Scientist: The target is human RNA ligase 1 (RLIG1): MKRLGSVQRKMPCVFVTEVKEEPSSKREHQPFKVLATETVSHKALDADIYSAIPTEKVDGTCCYVTTYKDQPYLWARLDRKPNKQAEKRFKNFLHSKENPKEFFWNVEEDFKPAPECWIPAKETEQINGNPVPDENGHIPGWVPVEKNNKQYCWHSSVVNYEFEIALVLKHHPDDSGLLEISAVPLSDLLEQTLELIGTNINGNPYGLGSKKHPLHLLIPHGAFQIRNLPSLKHNDLVSWFEDCKEGKIEGIVWHCSDGCLIKVHRHHLGLCWPIPDTYMNSRPVIINMNLNKCDSAFDIKCLFNHFLKIDNQKFVRLKDIIFDV

The starting nanobody is: EVQLVESGGGLVQPGGSLRLSCAASGFTFSRYTMGWFRQAPGQEREFVALINWLNGSTDYSDSARGRFTISRDNAKNTVYLQMNSLKPEDTGVYFCAAKLHQEWFSPSKYDYWGQGTQVTVSS

Predicted structure:
Amino acid sequence: MKRLGSVQRKMPCVFVTEVKEEPSSKREHQPFKVLATETVSHKALDADIYSAIPTEKVDGTCCYVTTYKDQPYLWARLDRKPNKQAEKRFKNFLHSKENPKEFFWNVEEDFKPAPECWIPAKETEQINGNPVPDENGHIPGWVPVEKNNKQYCWHSSVVNYEFEIALVLKHHPDDSGLLEISAVPLSDLLEQTLELIGTNINGNPYGLGSKKHPLHLLIPHGAFQIRNLPSLKHNDLVSWFEDCKEGKIEGIVWHCSDGCLIKVHRHHLGLCWPIPDTYMNSRPVIINMNLNKCDSAFDIKCLFNHFLKIDNQKFVRLKDIIFDV
Amino acid sequence: EVQLVESGGGLVQPGGSLRLSCAASGFTFSRYTMGWFRQAPGQEREFVALINWLNGSTDYSDSARGRFTISRDNAKNTVYLQMNSLKPEDTGVYFCAAKLHQEWFSPSKYDYWGQGTQVTVSS
Repeated sequence: MKRLGSVQRKMPCVFVTEVKEEPSSKREHQPFKVLATETVSHKALDADIYSAIPTEKVDGTCCYVTTYKDQPYLWARLDRKPNKQAEKRFKNFLHSKENPKEFFWNVEEDFKPAPECWIPAKETEQINGNPVPDENGHIPGWVPVEKNNKQYCWHSSVVNYEFEIALVLKHHPDDSGLLEISAVPLSDLLEQTLELIGTNINGNPYGLGSKKHPLHLLIPHGAFQIRNLPSLKHNDLVSWFEDCKEGKIEGIVWHCSDGCLIKVHRHHLGLCWPIPDTYMNSRPVIINMNLNKCDSAFDIKCLFNHFLKIDNQKFVRLKDIIFDV
Repeated sequence: EVQLVESGGGLVQPGGSLRLSCAASGFTFSRYTMGWFRQAPGQEREFVALINWLNGSTDYSDSARGRFTISRDNAKNTVYLQMNSLKPEDTGVYFCAAKLHQEWFSPSKYDYWGQGTQVTVSS
């Protein structure tokens, strides 16, 4: 497979967007919506969007695999945001319609210190040892998912650092209509970003697991390529999202040849998300853990052990997975 | 000339079964997603079932799921709809439809249509 882009930064919309003063389904209590116009954005055209690889935008939380303490490690997204005073200065500057890149940040005064072991997103510009905030005034970055940190217990559930493996959902290599859950070496995921989904992530839009037996999975970004996307026209995309089986997804991420990532979300098109009948749940799934000599090494309550007990089983839909406890 | 010809409709009692067939000609059948739609009197066509052109994956309307089974035979250029546990609400004209590659639930997106076969479920 040709290299897919890494989700290190916020992705611009494929269309020019406008702000409307209407209730937003994306954010509770937000008095406005961000809606796509019919015009393809300059960023999309500059990135040659028509030659890009369209992929499913998966609704979860962003993760990254890179080295920590000399081994492959899962990292959780943690974007640093300006304090209230700095945010007010930035908003006032933006009201004068000036270029956001021309705003002067004093990162040491405008932001709290970085959390312990935090690193900036890859290729983040640095000035005087400080990362430069993006166009939204945020500093994207990552923290390591350490197994004793209860704050990231759901992230921890999908990795095992002793065996250096992660729980990953992909297409089955021999059948694109079949999903496969497997344990994948963390070393195979190095420098890739992934989406964490499951019972305790973003309101569980895919209906995975239960409170008693939570189920979480990692999906490498770009793993679910869209094969038959309609033309890049607003009305064609709306129809596709509403009435095409493959279109029952949160949105689209285009992976452009220059490494740029460009998106559209159902909400940008005035459509609802979550929805009851997602594309993720329209395909069967098989469990192929591929764990030689590891079957008795896991804690009885951990997610890896639960999947081992149902190894080689096939389910009609991802949400139908039930553990044999 | 493209043709889709449905057969197997008829009158059946509630709880009964029917198997619909749709014979296709005039296009490369193996490249088309096939669907079944139905139309009750005074209503619009509604989605019943579809089967993917490439991997044979299937999907069903809520009313059909668990009772109906779509299948295809690329060697015979034929798609089937096995209908079990039929209800009076299943009464209508059943249409076979073809769409190049894509899986649509909306009838307006399908390229080719048959003339339909009547299914009547009453005692």

How does it sit?

Colleague: It has no reliable placement on the target. All structures and outcomes here come from computation, not measurement. Residues are numbered sequentially along each chain, without an antibody numbering scheme.

Scientist: What does N55S+Q102M+F105Y do?

Colleague: The binder's Asn55 in CDR2, and Gln102 and Phe105 in CDR3, have no assignable contacts beforehand. Predicted binding is stronger, and this variant becomes the reference, our best so far. Tyr105 packs against target Asp243, Lys245 and Lys248, with a backbone-to-backbone hydrogen bond to Asp243. Met102 lies against target loop residues Asn228, Leu229 and Pro230, while Ser55 grazes target Asp175 and Gly177. The CDR3 packing probably helps, but no substitution is isolated.

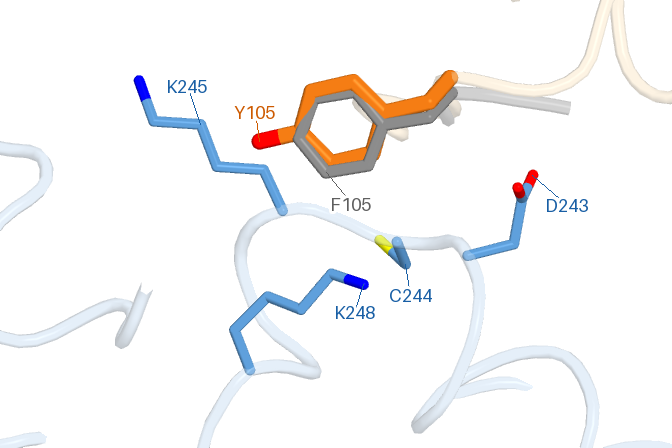
F105Y beside target Asp243, Cys244, Lys245 and Lys248, with the old side chain gray, the new one orange and target residues blue. Each close-up shows one of several predicted models, with close polar atoms joined by dashes; only those that persist from model to model count as bonds in the text.

Scientist: And S55N+M102Q+K109Q?

Colleague: Ser55 and Met102 sit as just described, and CDR3's Lys109 hydrogen-bonds to target Ser239. The combination is predicted to destabilize the complex greatly, so the reference stays. No dependable pose remains, perhaps through losing methionine's packing, lysine's bond or both.

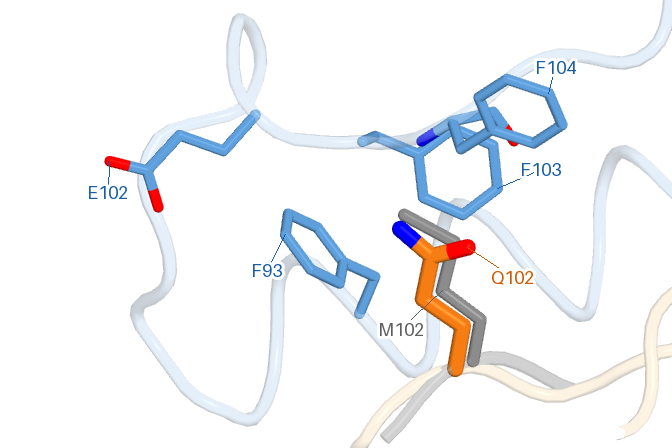
M102Q, with the binders superposed, near target Phe93, Glu102, Phe103 and Phe104.

Scientist: What about K109M alone?

Colleague: This replaces the binder's hydrogen-bond partner for Ser239, on a target helix. It is expected to reduce affinity sharply and is dropped. The placement becomes uncertain. Methionine is similarly long but lacks the charged amino group, suggesting that group matters.

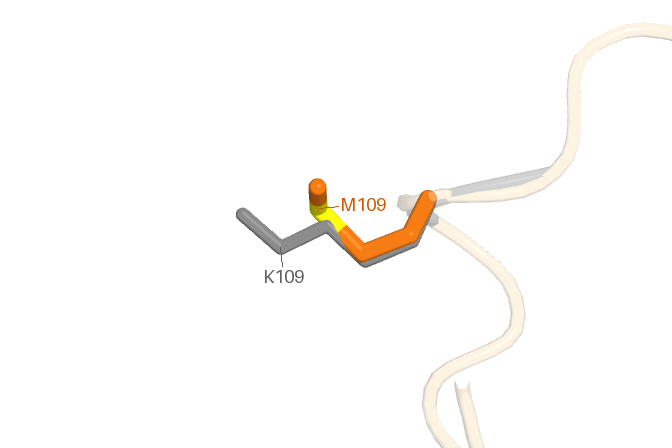
K109M, with the binders superposed and no target residue near enough to draw.

Scientist: How does D59N fare?

Colleague: Asp59, in CDR2, only brushes target Lys245. Predicted binding is much weaker, so aspartate stays. There is no trustworthy pose to inspect, but asparagine keeps the shape without the negative charge, so attraction to that lysine may count.

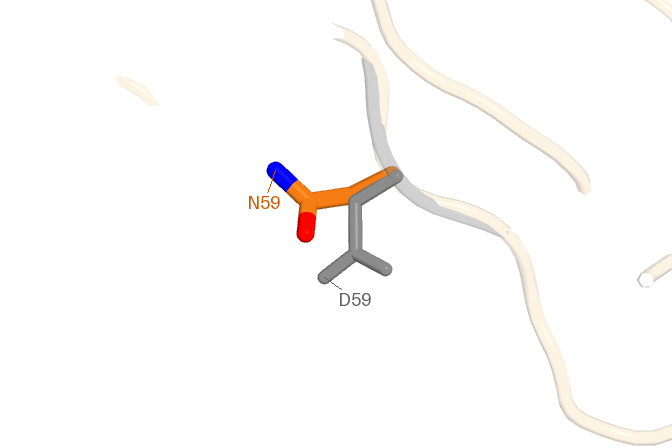
D59N in superposed binders, with no target residue within drawing range.

Scientist: What happens with S55A+M102Q?

Colleague: The binder's Ser55 skims target Asp175 and Gly177, and its Met102 rests on the target's Asn228 loop. The pair is predicted to destabilize the complex severely and is set aside. The binder's position is unresolved. A polar amide may suit that loop less well than methionine, though losing the serine hydroxyl could also contribute.

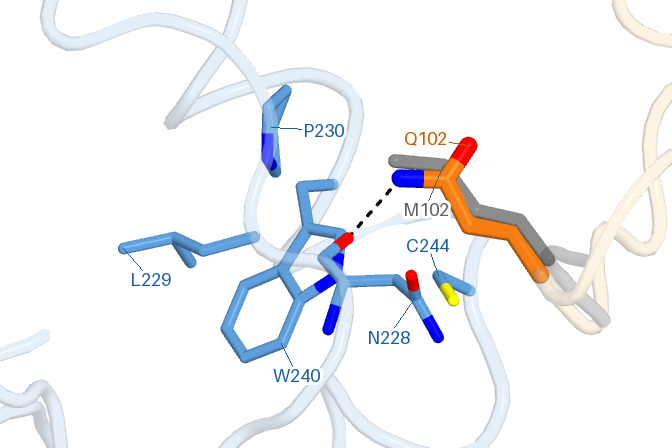
M102Q with target Asn228, Leu229, Pro230, Trp240 and Cys244.

Scientist: And L54D?

Colleague: Leu54, in CDR2, has no consistent target contact. The substitution is expected to enhance affinity and joins the reference. Asp54 forms a salt bridge with target Arg227, and the binder's Tyr105 gains another hydrogen bond involving backbone with target Asp243. The likely benefit is exchanging an idle hydrophobic group for a complementary charge.

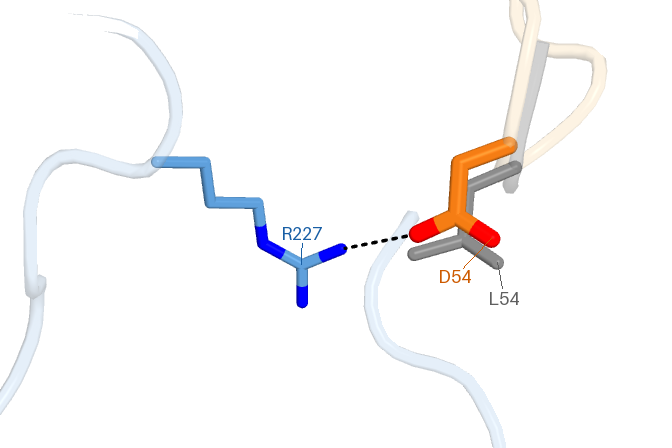
L54D with target Arg227.

Scientist: What does S57F+T58D do?

Colleague: Both CDR2 residues meet target Lys245, Ser57 lightly and Thr58 through a backbone hydrogen bond. Predicted binding is far weaker, and neither substitution is kept. No convincing pose emerges. The ring may be too bulky, or a new charge beside the binder's Asp59 unfavorable, but the two cannot be separated.

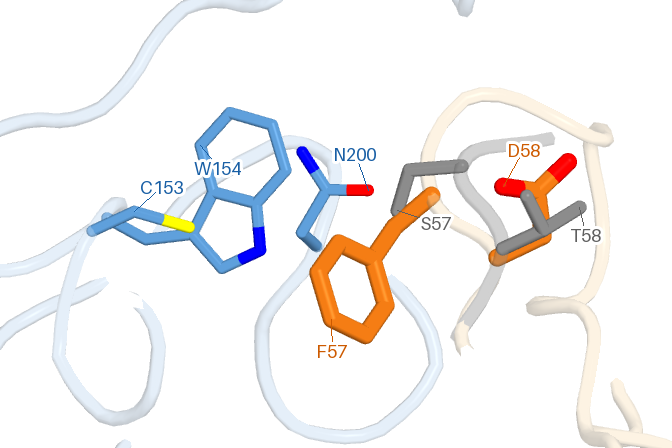
S57F+T58D, with the binders superposed, near target Cys153, Trp154 and Asn200.

Scientist: How about S57L+Y105W?

Colleague: The binder's Ser57 grazes target Lys245, while its Tyr105 bonds to target Asp243 and packs there and against Lys245 and Lys248. This variant is expected to reduce affinity greatly, leaving the reference unchanged. Its contacts cannot be assigned. Both side chains grow, so crowding at either position is plausible.

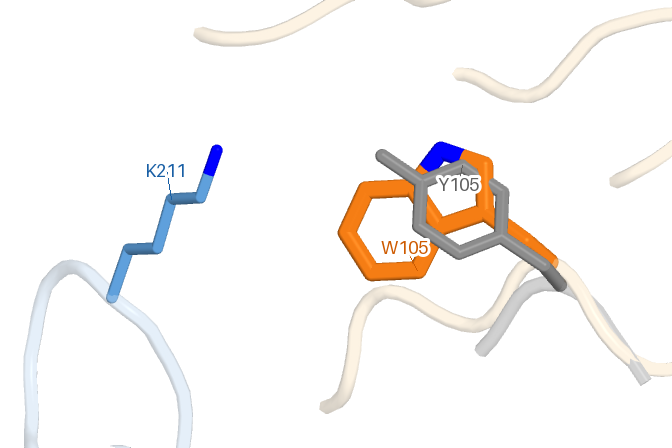
Y105W, with the binders superposed, near target Lys211.

Scientist: And S106Y?

Colleague: Ser106, in CDR3, has a backbone hydrogen bond with target Asp243. Tyrosine is predicted to destabilize the complex markedly and is not retained. The binder has no settled placement, possibly because a large ring cannot fit so close to the helix.

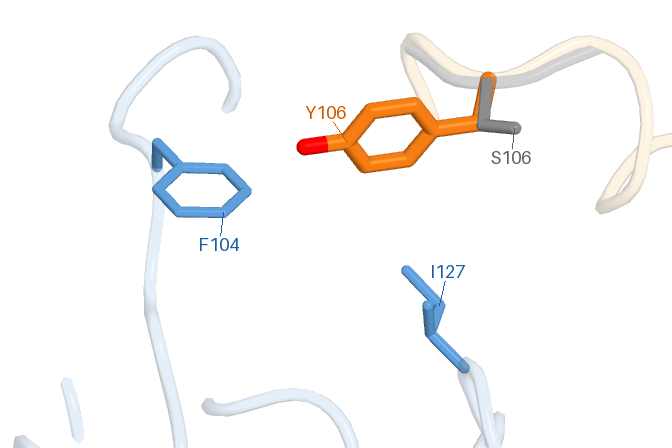
S106Y, with the binders superposed, near target Phe104 and Ile127.

Scientist: What about S57N+S106T?

Colleague: These replace the binder serines that brush target Lys245 and bond to target Asp243, respectively. Predicted binding is stronger, making this the reference. Asn57 hydrogen-bonds to the backbone of target Gly177, and Thr106 to Asp243. The binder loses Thr58's backbone bond to Lys245 and Tyr105's extra bond to Asp243. Modest polar side chains seem to suit these sites, though either substitution could supply the gain.

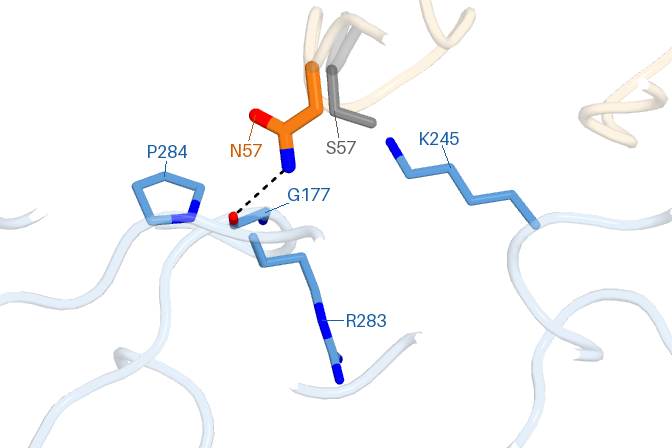
S57N with target Gly177, Lys245, Arg283 and Pro284.

Scientist: How does K109Q do on its own?

Colleague: In this reference, the binder's Lys109 makes only glancing contact with target Ser239. Glutamine is expected to reduce affinity steeply, so lysine stays. The pose becomes unreliable. Both neutral replacements fare badly, which points toward the positive charge, although that faint contact does not explain why.

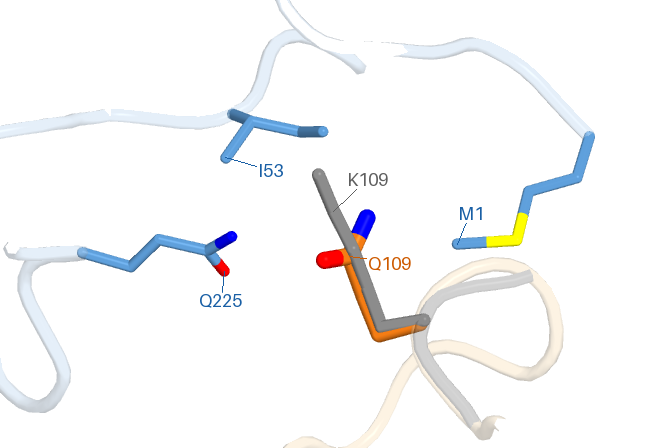
K109Q, with the binders superposed, near target Met1, Ile53 and Gln225.

Scientist: And M102I?

Colleague: The binder's Met102 now packs against target Asn228. With isoleucine, predicted binding is much weaker, and the reference holds. No clear binding arrangement remains. Hydrophobicity alone seems insufficient: methionine's flexible, unbranched chain may follow the loop where a branched one cannot.

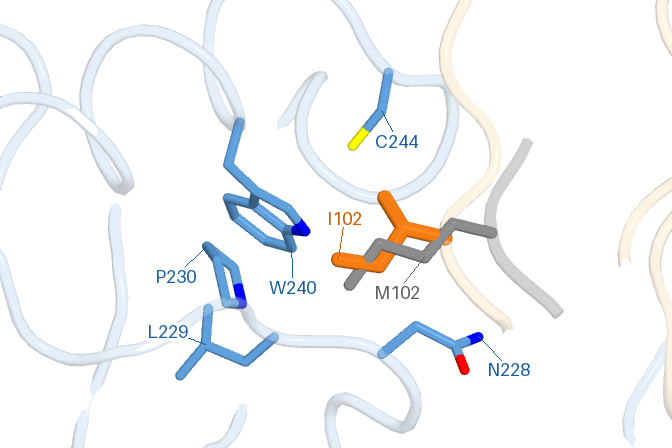
M102I with target Asn228, Leu229, Pro230, Trp240 and Cys244.

Scientist: What does W104Y do?

Colleague: Trp104, in CDR3, lies against target Ser239, Trp240, Asp243 and Cys244. The substitution is predicted to destabilize the complex substantially and is dropped. Tyr104 keeps that packing except at Ser239, while neighboring Tyr105 loses its backbone bond to target Asp243 and its packing against Asp243 and Lys248. New packing by binder Trp53 and Asp54 on target Arg227, and binder Asn57 on target Gly177, does not compensate. The larger indole probably helps seat CDR3.

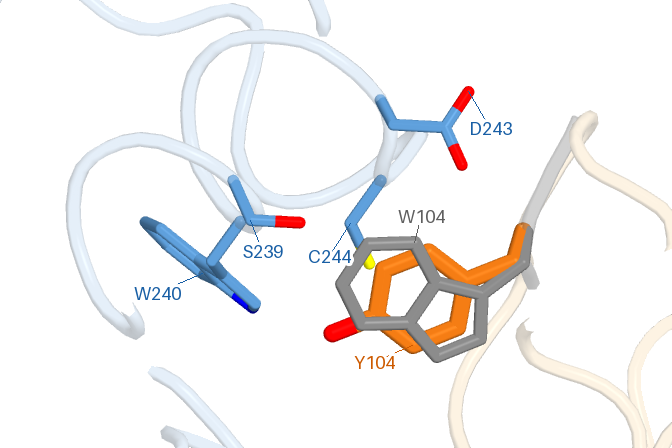
W104Y with target Ser239, Trp240, Asp243 and Cys244.

Scientist: And D59E?

Colleague: The binder's Asp59 still just reaches target Lys245. Predicted binding is far weaker with glutamate, so aspartate stays. Glu59 grazes target Lys245 and Ser282, and binder Asn57 gains packing against target Gly177. These contacts do not explain the loss. Taken with D59N, it suggests that both charge and length matter.

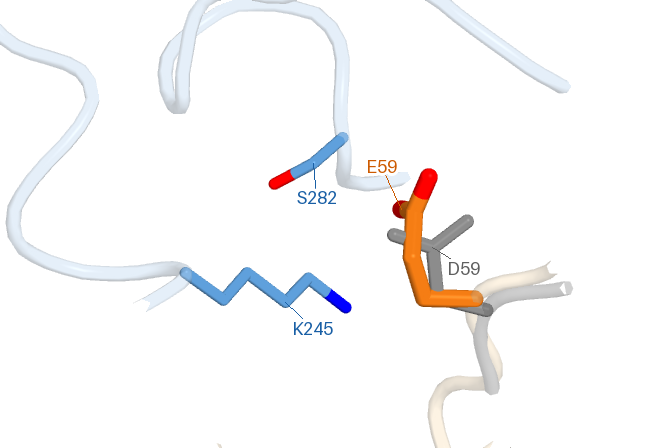
D59E with target Lys245 and Ser282.

Scientist: Which variant ranks highest overall?

Colleague: The one carrying L54D+N55S+S57N+Q102M+F105Y+S106T: EVQLVESGGGLVQPGGSLRLSCAASGFTFSRYTMGWFRQAPGQEREFVALINWDSGNTDYSDSARGRFTISRDNAKNTVYLQMNSLKPEDTGVYFCAAKLHMEWYTPSKYDYWGQGTQVTVSS

Its predicted binding is far stronger than the starting design's, with moderate confidence in the modelled interface.

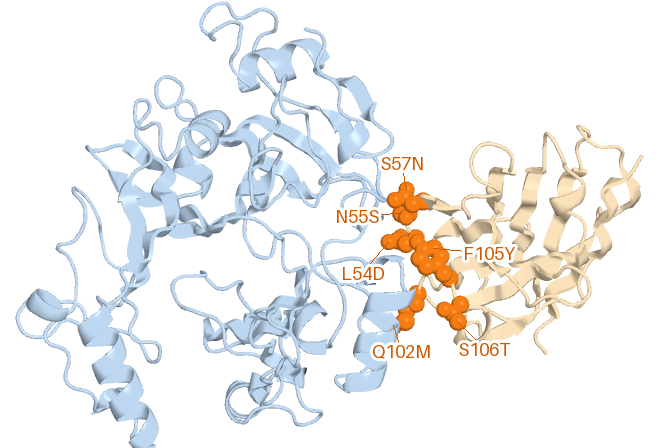
The final complex, with the target pale blue, the binder pale orange and side chains that differ from the start as orange spheres.

Scientist: So what does this target want from a binder?

Colleague: The predictions favor a CDR3 fitted against the target's partly helical stretch from Ser239 to Lys248. On the binder, that means a broad tryptophan at 104, tyrosine at 105 for packing and backbone bonding, and a small hydroxyl-bearing residue at 106 to meet target Asp243. The binder's Glu103, never varied here, adds a salt bridge and a backbone bond to target Lys245. Flexible methionine is favored at 102, against target Asn228, and lysine at 109.

In CDR2, they favor aspartate at 54 facing target Arg227, a modest polar residue such as asparagine at 57 near target Gly177, and aspartate at 59. They disfavor neutralizing 109, neutralizing or lengthening 59, branching at 102, a smaller ring at 104 and a large one at 106. Bulky hydrophobic residues at 57 also look unfavorable, though they appear only alongside other substitutions. As binder positions 59 and 109 show, a faint modelled contact does not make a residue safe to replace.